# Changing an antibody Fv against a Corynebacterium DUF4276 family protein

A helical tyrosine stands out on the target, a DUF4276 family protein from Corynebacterium, offering a ring for packing and a hydroxyl for hydrogen bonding. All structures here are predicted, and the binding outcomes are computed from them rather than measured.

Target: MAEPYIYAQLLREGSSDDGLRSILEATLLSVGCDLNSRVEIAPYPSGDKTVLGGLNNLLKQVQPHVVFVHRDADNAGADDRLKEIQEAANQASIDTATDAPVIPVIPVKETEAWILWALHHPEFRSTIPGMDSPDLVPYKTIEHCSAKERLFEIHSKWAEDRGGKRNRRDRFERDRSTWLQNITNVSYLKGCPSFEELYRRCEDLIRTL

Starting Fv: VH: EVQLVESGGGLVQPKGSLKLSCAASGFTFSNYQMNWVRQAPGKGLEWVARIRIDYNDYVTYYADSVKDRFTISRDDSQSMLYLQMNNLKTEDTAMYYCVRQVSFYWGQGTSVTVSS VL: DIQMTQSPASLSASVGETVTITCRASGNIKNFLAWFQQKQGKSPQLLVYNAKFLVDGVPSRFSGSGSGTQYSLKINSLQPEDFGSYYCQHASSDRSTFGGGTKLEIK

The predicted pose of the binder on its target:
Amino acid sequence: MAEPYIYAQLLREGSSDDGLRSILEATLLSVGCDLNSRVEIAPYPSGDKTVLGGLNNLLKQVQPHVVFVHRDADNAGADDRLKEIQEAANQASIDTATDAPVIPVIPVKETEAWILWALHHPEFRSTIPGMDSPDLVPYKTIEHCSAKERLFEIHSKWAEDRGGKRNRRDRFERDRSTWLQNITNVSYLKGCPSFEELYRRCEDLIRTL
Amino acid sequence: EVQLVESGGGLVQPKGSLKLSCAASGFTFSNYQMNWVRQAPGKGLEWVARIRIDYNDYVTYYADSVKDRFTISRDDSQSMLYLQMNNLKTEDTAMYYCVRQVSFYWGQGTSVTVSS
Amino acid sequence: DIQMTQSPASLSASVGETVTITCRASGNIKNFLAWFQQKQGKSPQLLVYNAKFLVDGVPSRFSGSGSGTQYSLKINSLQPEDFGSYYCQHASSDRSTFGGGTKLEIK
Repeated sequence: MAEPYIYAQLLREGSSDDGLRSILEATLLSVGCDLNSRVEIAPYPSGDKTVLGGLNNLLKQVQPHVVFVHRDADNAGADDRLKEIQEAANQASIDTATDAPVIPVIPVKETEAWILWALHHPEFRSTIPGMDSPDLVPYKTIEHCSAKERLFEIHSKWAEDRGGKRNRRDRFERDRSTWLQNITNVSYLKGCPSFEELYRRCEDLIRTL
Repeated sequence: EVQLVESGGGLVQPKGSLKLSCAASGFTFSNYQMNWVRQAPGKGLEWVARIRIDYNDYVTYYADSVKDRFTISRDDSQSMLYLQMNNLKTEDTAMYYCVRQVSFYWGQGTSVTVSS
Repeated sequence: DIQMTQSPASLSASVGETVTITCRASGNIKNFLAWFQQKQGKSPQLLVYNAKFLVDGVPSRFSGSGSGTQYSLKINSLQPEDFGSYYCQHASSDRSTFGGGTKLEIK
């Protein structure tokens, strides 16, 4: 059958980041794509975890309409990650003889920042049973702190209130992945600078497709 | 299943006003840009107006033929789209469709007739 | 603003024939073009998006082509259910523009 959707692929840092597909799909729809988008997870090849390695592996197998490449800004900063992704995209285009658009996805300083931002919204909190009154991180702090550690603290209190005894990293990563998946509305991230850059890149892409 | 149901059409005199509604269901309304498109009897399709989402501060766009006379609005809590039509002219006579995004889902339409 | 010129305005053809409908844009629209079918008394239905991709469930006898400013919808092996009006559409972030339409009549 014909393909009724924009096919997108997500090349992400780790499996706990798979939930980014939800906000990416919402973003593509909100920038004016004609049809619902579908974002699938792209695997990295065995033995080459570089962005270039991931892109080359993907583009030899499939011809997506767009590839999202996720890298947390971390200490390197958003500009360095952007340059890294762009250089890899340019080289992958040469290596594969394929010119699929690449959109950087660079949460500042890390993906948890977007969850911390979304937690300000009661509608998002309602998707997490028992998350009625978290210790919110102020908006102006979110992109300047250790978002993972701040979210871990929120998770620990939430888990204890629900009768959890051991706040382990594997439980945090599982619940974090679920919470990330629940970011299904771009309004939850309105005003977040690193997300606004992603949104702008998606707008620019749609104008050039 | 996605449904868009228009209402509020009818017969109105020139220079009159009318407000159209579109009730949306089967999807998360607040995530989608919405449009009105019209079709005069025996004529082609004409885009009328667009409203974007909360993320875009609900920015609106209008065809030149209706600018300053028509106002598109939405209520995300009620999943409703509206078109306020003022200073109506006979050339506004048409079937009016509620359209999700640019083109994929269309309502059944509501008929507006502007005549003396 | 982009203007869309669609031709022909009307077309008669027999079952089994192949027909082509054309849209010309006043500027490069980079494949942001859709094709719609409208049967009498019904809402328009999307057939083709992004110039070339068929909506799921649309018969493979329909195909879209073109680039830049010139786009076409082709219907191979015309069937009785294909009669009706056809429209092309371009949309930007700000505006949408429809072609004038083509009425396809089956003889």

Numbering is sequential along each chain, and binder residues are marked heavy or light. The tyrosine, target Tyr199, meets CDR-H2, while CDR-L1 lies against the target's C-terminal end. Each variant is made from, and compared with, the baseline: the best design so far.

## Heavy N56T + heavy S103K + light F32Y

This variant is predicted to bind far worse than the starting baseline. Originally, heavy Asn56 hydrogen-bonds to target Tyr199, heavy Ser103 grazes target Asp34, and light Phe32 rests against target Ile206, Arg207 and Leu209. The variant has no reliable pose, so no single change can be blamed.

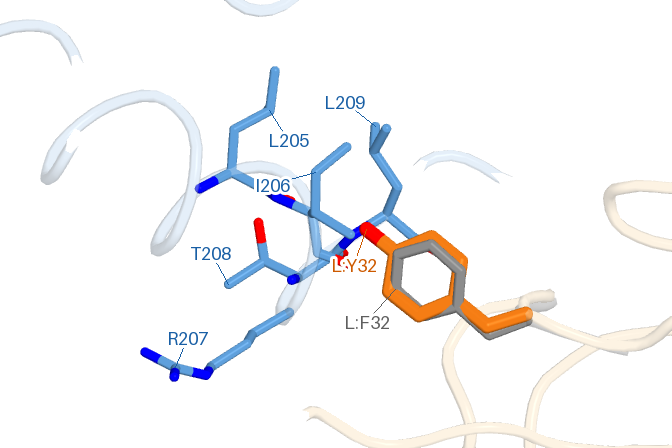
Light F32Y, overlaid on the baseline pose near target Ile206, Arg207 and Leu209, with the old side chain gray, the new orange and target residues blue. Only one of the repeated predictions is pictured each time, with dashes for its possible hydrogen bonds; the description keeps to bonds found in a majority of the models.

## Heavy Y32Q + heavy I53F + light N31Q

Once these changes are introduced, predicted binding becomes much weaker. In the baseline, heavy Tyr32 in CDR-H1 packs against target Leu29 and hydrogen-bonds to target Asn36; the other two positions make only marginal contact. Losing the ring or crowding CDR-H2 could be responsible, but the variant's placement is too uncertain to tell.

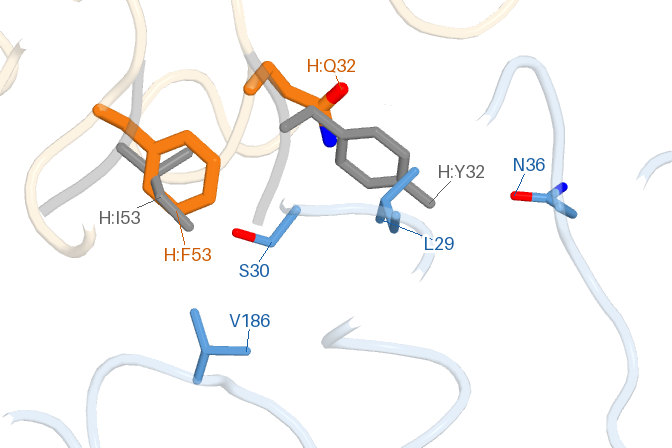
Heavy I53F + heavy Y32Q near target Leu29, Ser30, Asn36 and Val186.

## Light S93T

In this variant, modelled recognition of the target improves. Light Ser93 in CDR-L3 only brushes target Arg207, whereas threonine hydrogen-bonds to it and packs against target Ile206. Keeping a hydroxyl while adding a methyl plausibly suits this mixed surface, although heavy Val102 loses its packing with target Asp34. The change is kept.

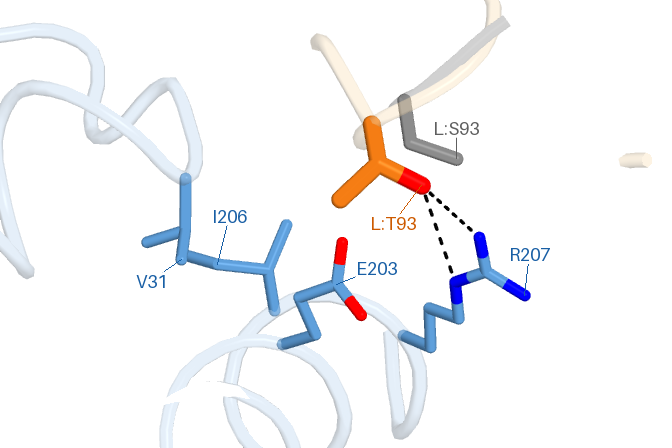
Light S93T near target Glu203, Ile206 and Arg207.

## Heavy Y55N

The prediction classes this change as strongly affinity-reducing. Heavy Tyr55 in CDR-H2 lies against target Val186, Lys190, Phe195 and Tyr199. Small, polar asparagine probably cannot cover that largely nonpolar patch, and no dependable pose emerges.

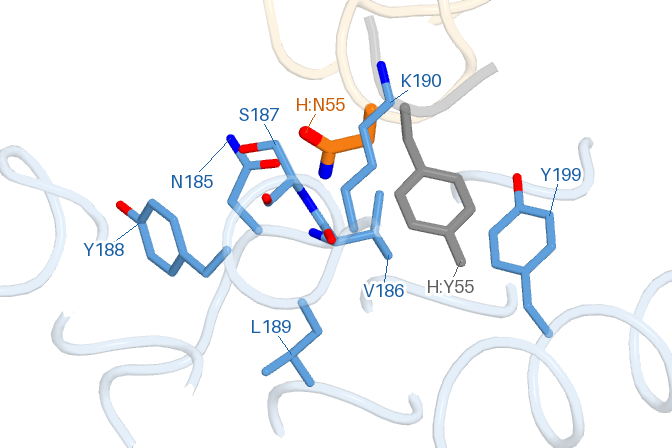
Heavy Y55N, overlaid on the baseline pose near target Val186, Lys190 and Tyr199.

## Heavy N31K + light N31R + light N50F

Relative to the baseline, this variant is expected to bind better. Light position 50 in CDR-L2 trades a hydrogen bond to target His65 for packing against it. Heavy position 31 gives up its hydrogen bond to target Asn185, and light position 31 has no lasting contact before or after. The aromatic packing is a plausible source of the gain, but is not tested alone. All three changes enter the baseline.

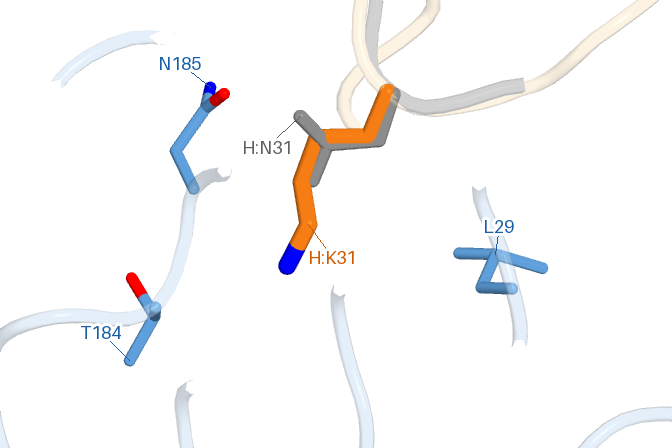
Heavy N31K near target Leu29, Thr184 and Asn185.

## Heavy R52P

The binder carrying this change falls far short of the baseline in predicted binding. Heavy Arg52 forms a salt bridge with target Glu203 and hydrogen-bonds to target Tyr199 and the backbone of target Ser30. Proline, lacking both charge and hydrogen-bond donors, maintains no contact and may also strain CDR-H2.

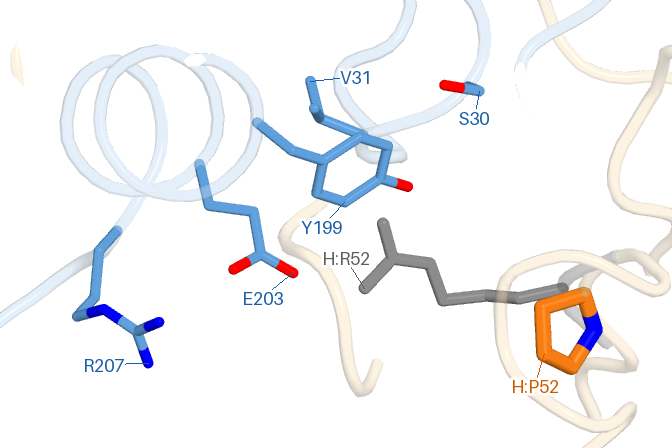
Heavy R52P near target Ser30, Tyr199 and Glu203.

## Heavy K31N + heavy F104P + light F50N

With these changes, the Fv becomes a much weaker binder in the model. The restored heavy Asn31 hydrogen-bonds to target Thr184 and Asn185, and light Asn50 packs against target Leu35 instead of His65. In CDR-H3, proline loses the contact that heavy Phe104 makes with target Pro4. The pose shifts, adding some contacts but removing those of heavy Gln101 with target Cys33 and heavy Tyr105 with target Glu3. Proline may reshape the loop, though its effect is not isolated.

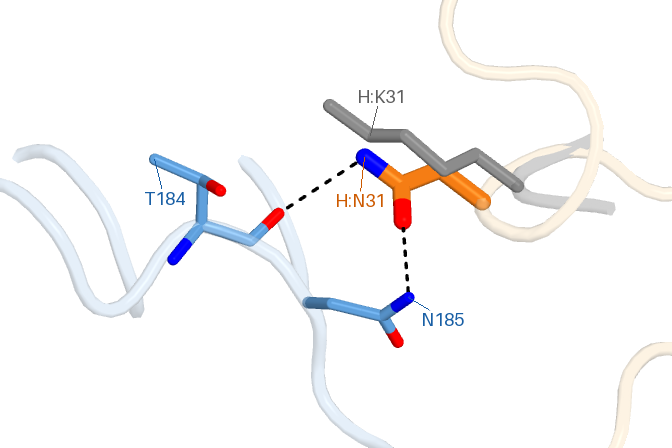
Heavy K31N near target Thr184 and Asn185.

## Heavy Y32L + heavy R52Y + light S92N

Computed recognition is far poorer in this variant than in the baseline. It replaces the heavy Tyr32 ring beside target Leu29, the heavy Arg52 charge facing target Glu203, and light Ser92, which skims target Ile206. Tyrosine cannot form the salt bridge, a likely cost, but there is no trustworthy pose to examine.

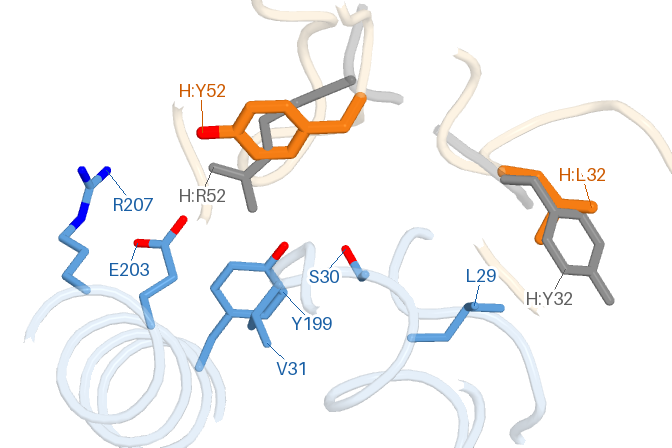
Heavy R52Y + heavy Y32L, overlaid on the baseline pose near target Leu29, Tyr199 and Glu203.

## Heavy Y32S + heavy V102I + light F50L

This combination is predicted to be affinity-reducing. Heavy Ile102 keeps a backbone hydrogen bond to target Asp34 and adds packing against target Gly32 and Asp34, while light Leu50 still meets target His65. Heavy Ser32, however, loses touch with target Leu29. Removing the aromatic rings may cost more than isoleucine returns.

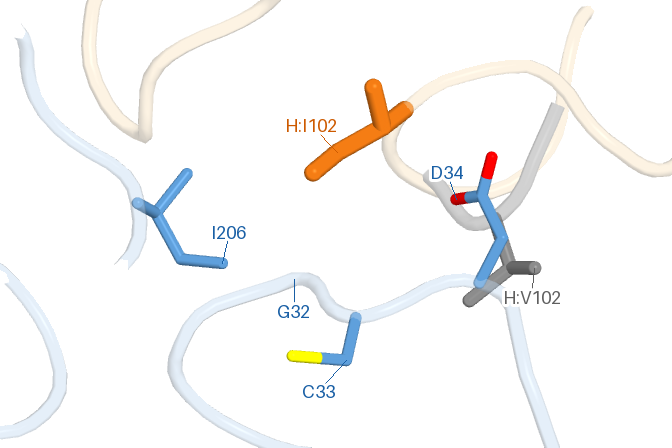
Heavy V102I near target Gly32 and Asp34, with the baseline overlaid on the new pose.

## Heavy S103K + heavy Y105K + light F53I

Compared with the baseline, this variant is predicted to bind better. Light position 53 moves its contact from target His65 to target Pro4 and Ile6, a natural aliphatic match for isoleucine. Heavy Lys103 keeps only the backbone hydrogen bond to target Asp34, and heavy Lys105 gives up the tyrosine's contacts with target Glu3.

Elsewhere, gains include heavy Val102 packing against target Leu29 and heavy Gln33 bonding to the backbone of target Val31. Losses include the bond from heavy Arg52 to target Ser30 and the packing of heavy Phe104 against target Pro4. The benefit cannot be assigned to one change, and all three are carried forward.

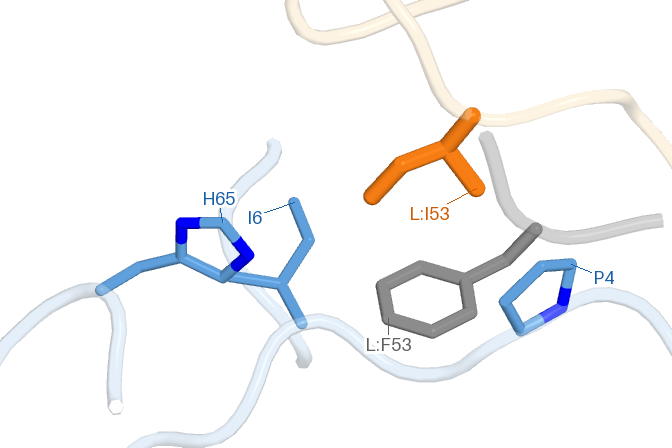
Light F53I near target Pro4, Ile6 and His65.

## Heavy Q33L + heavy R52S + light F50Q

This binder greatly underperforms the baseline in computed binding. Leucine cannot reproduce the bonds from heavy Gln33 to the backbone of target Ser30 and Val31, and serine lacks the charge that pairs with target Glu203. Glutamine removes the light Phe50 ring from target Ile6, Leu35 and His65. Any of these could matter, and the variant cannot be placed reliably.

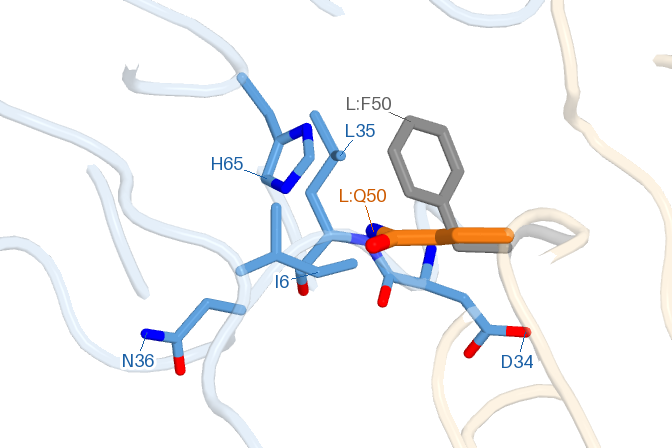
Light F50Q, overlaid on the baseline pose near target Ile6, Leu35 and His65.

## Light K30Q

Once this change is made, expected binding is much weaker. Light Lys30 hydrogen-bonds to the backbone of target Asp204 and Arg207, at a helix end where exposed carbonyls probably favor a positive charge. Glutamine holds no contact there. The pose shifts, and distant interactions disappear, including the salt bridge between heavy Asp54 and target Lys190.

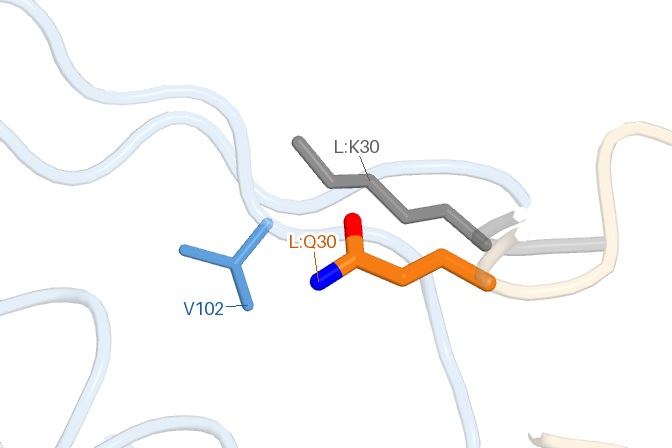
Light K30Q and target Val102, with the baseline overlaid on the new pose.

## Heavy Y55F + heavy N56L + light F50S

Here predicted recognition is far poorer than in the baseline. Heavy Phe55 retains the tyrosine's packing partners, but heavy Leu56 replaces a hydrogen bond to target Tyr199 with packing. Light Ser50 no longer covers target Ile6, Leu35 and His65. These two losses are plausible causes, although the missing tyrosine hydroxyl may contribute.

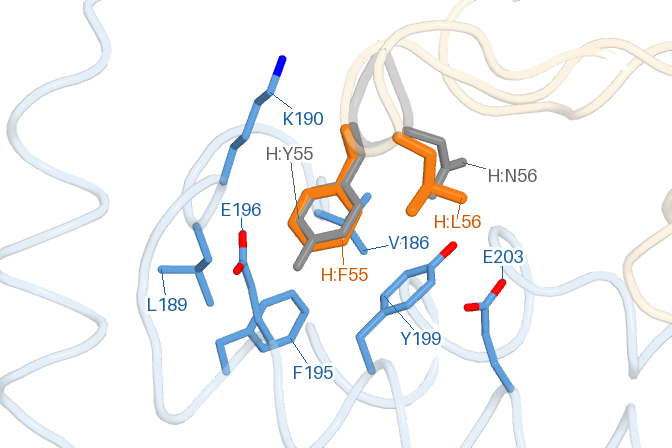
Heavy Y55F + heavy N56L near target Val186, Lys190, Phe195 and Tyr199.

## Heavy Y55L + light I29F + light F32Y

The model classes this combination as strongly affinity-reducing. Leucine offers less surface than heavy Tyr55. The other changes enlarge light Ile29, beside target Thr208, and add a hydroxyl to light Phe32, which sits among target Cys33, Leu35, Leu205 and Ile206. Poorer packing is a reasonable guess, but the pose is unresolved.

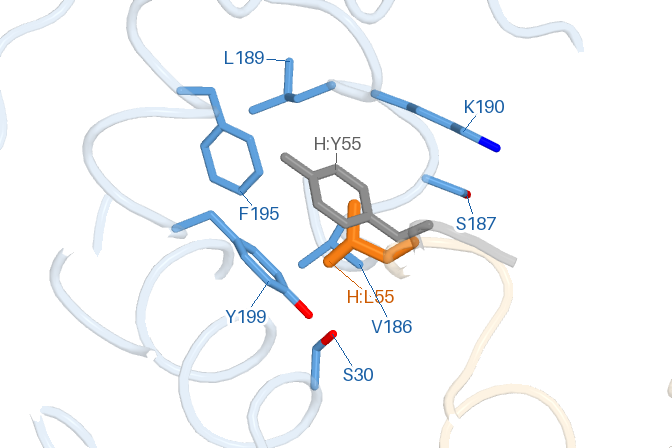
Heavy Y55L, overlaid on the baseline pose near target Val186, Lys190, Phe195 and Tyr199.

## Heavy N31K + S103K + Y105K, light N31R + N50F + F53I + S93T

The best design carries these changes. It has a confidently modelled interface and is predicted to bind far better than the start.

Final Fv: VH: EVQLVESGGGLVQPKGSLKLSCAASGFTFSKYQMNWVRQAPGKGLEWVARIRIDYNDYVTYYADSVKDRFTISRDDSQSMLYLQMNNLKTEDTAMYYCVRQVKFKWGQGTSVTVSS VL: DIQMTQSPASLSASVGETVTITCRASGNIKRFLAWFQQKQGKSPQLLVYFAKILVDGVPSRFSGSGSGTQYSLKINSLQPEDFGSYYCQHASTDRSTFGGGTKLEIK

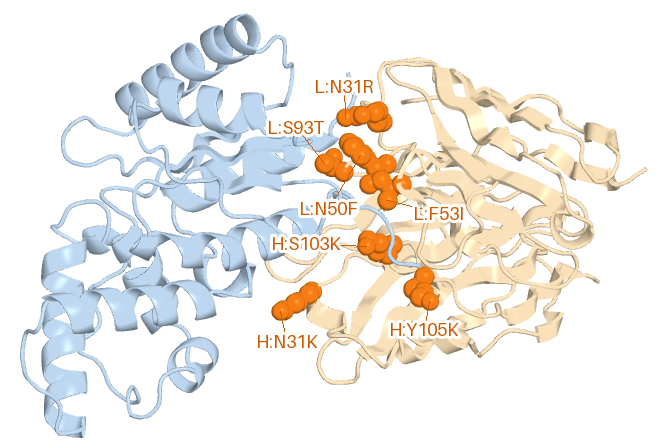
The final complex, with the target pale blue, the binder pale orange and changed side chains as orange spheres.

Around target Tyr199, the predictions favor an aromatic ring at heavy 55 and arginine at heavy 52, paired with target Glu203. Near the target's C-terminus, they favor lysine at light 30 and threonine at light 93. Single changes support each of these preferences.

Combined changes suggest, less firmly, rings at heavy 32, light 32 and light 50, an aliphatic side chain at light 53, and hydrogen-bonding amides at heavy 33 and 56. The predictions disfavor shrinking these rings or neutralizing heavy Arg52 or light Lys30. Proline in the contacting heavy loops and tyrosine at light 32 appear only in variants predicted to bind far worse.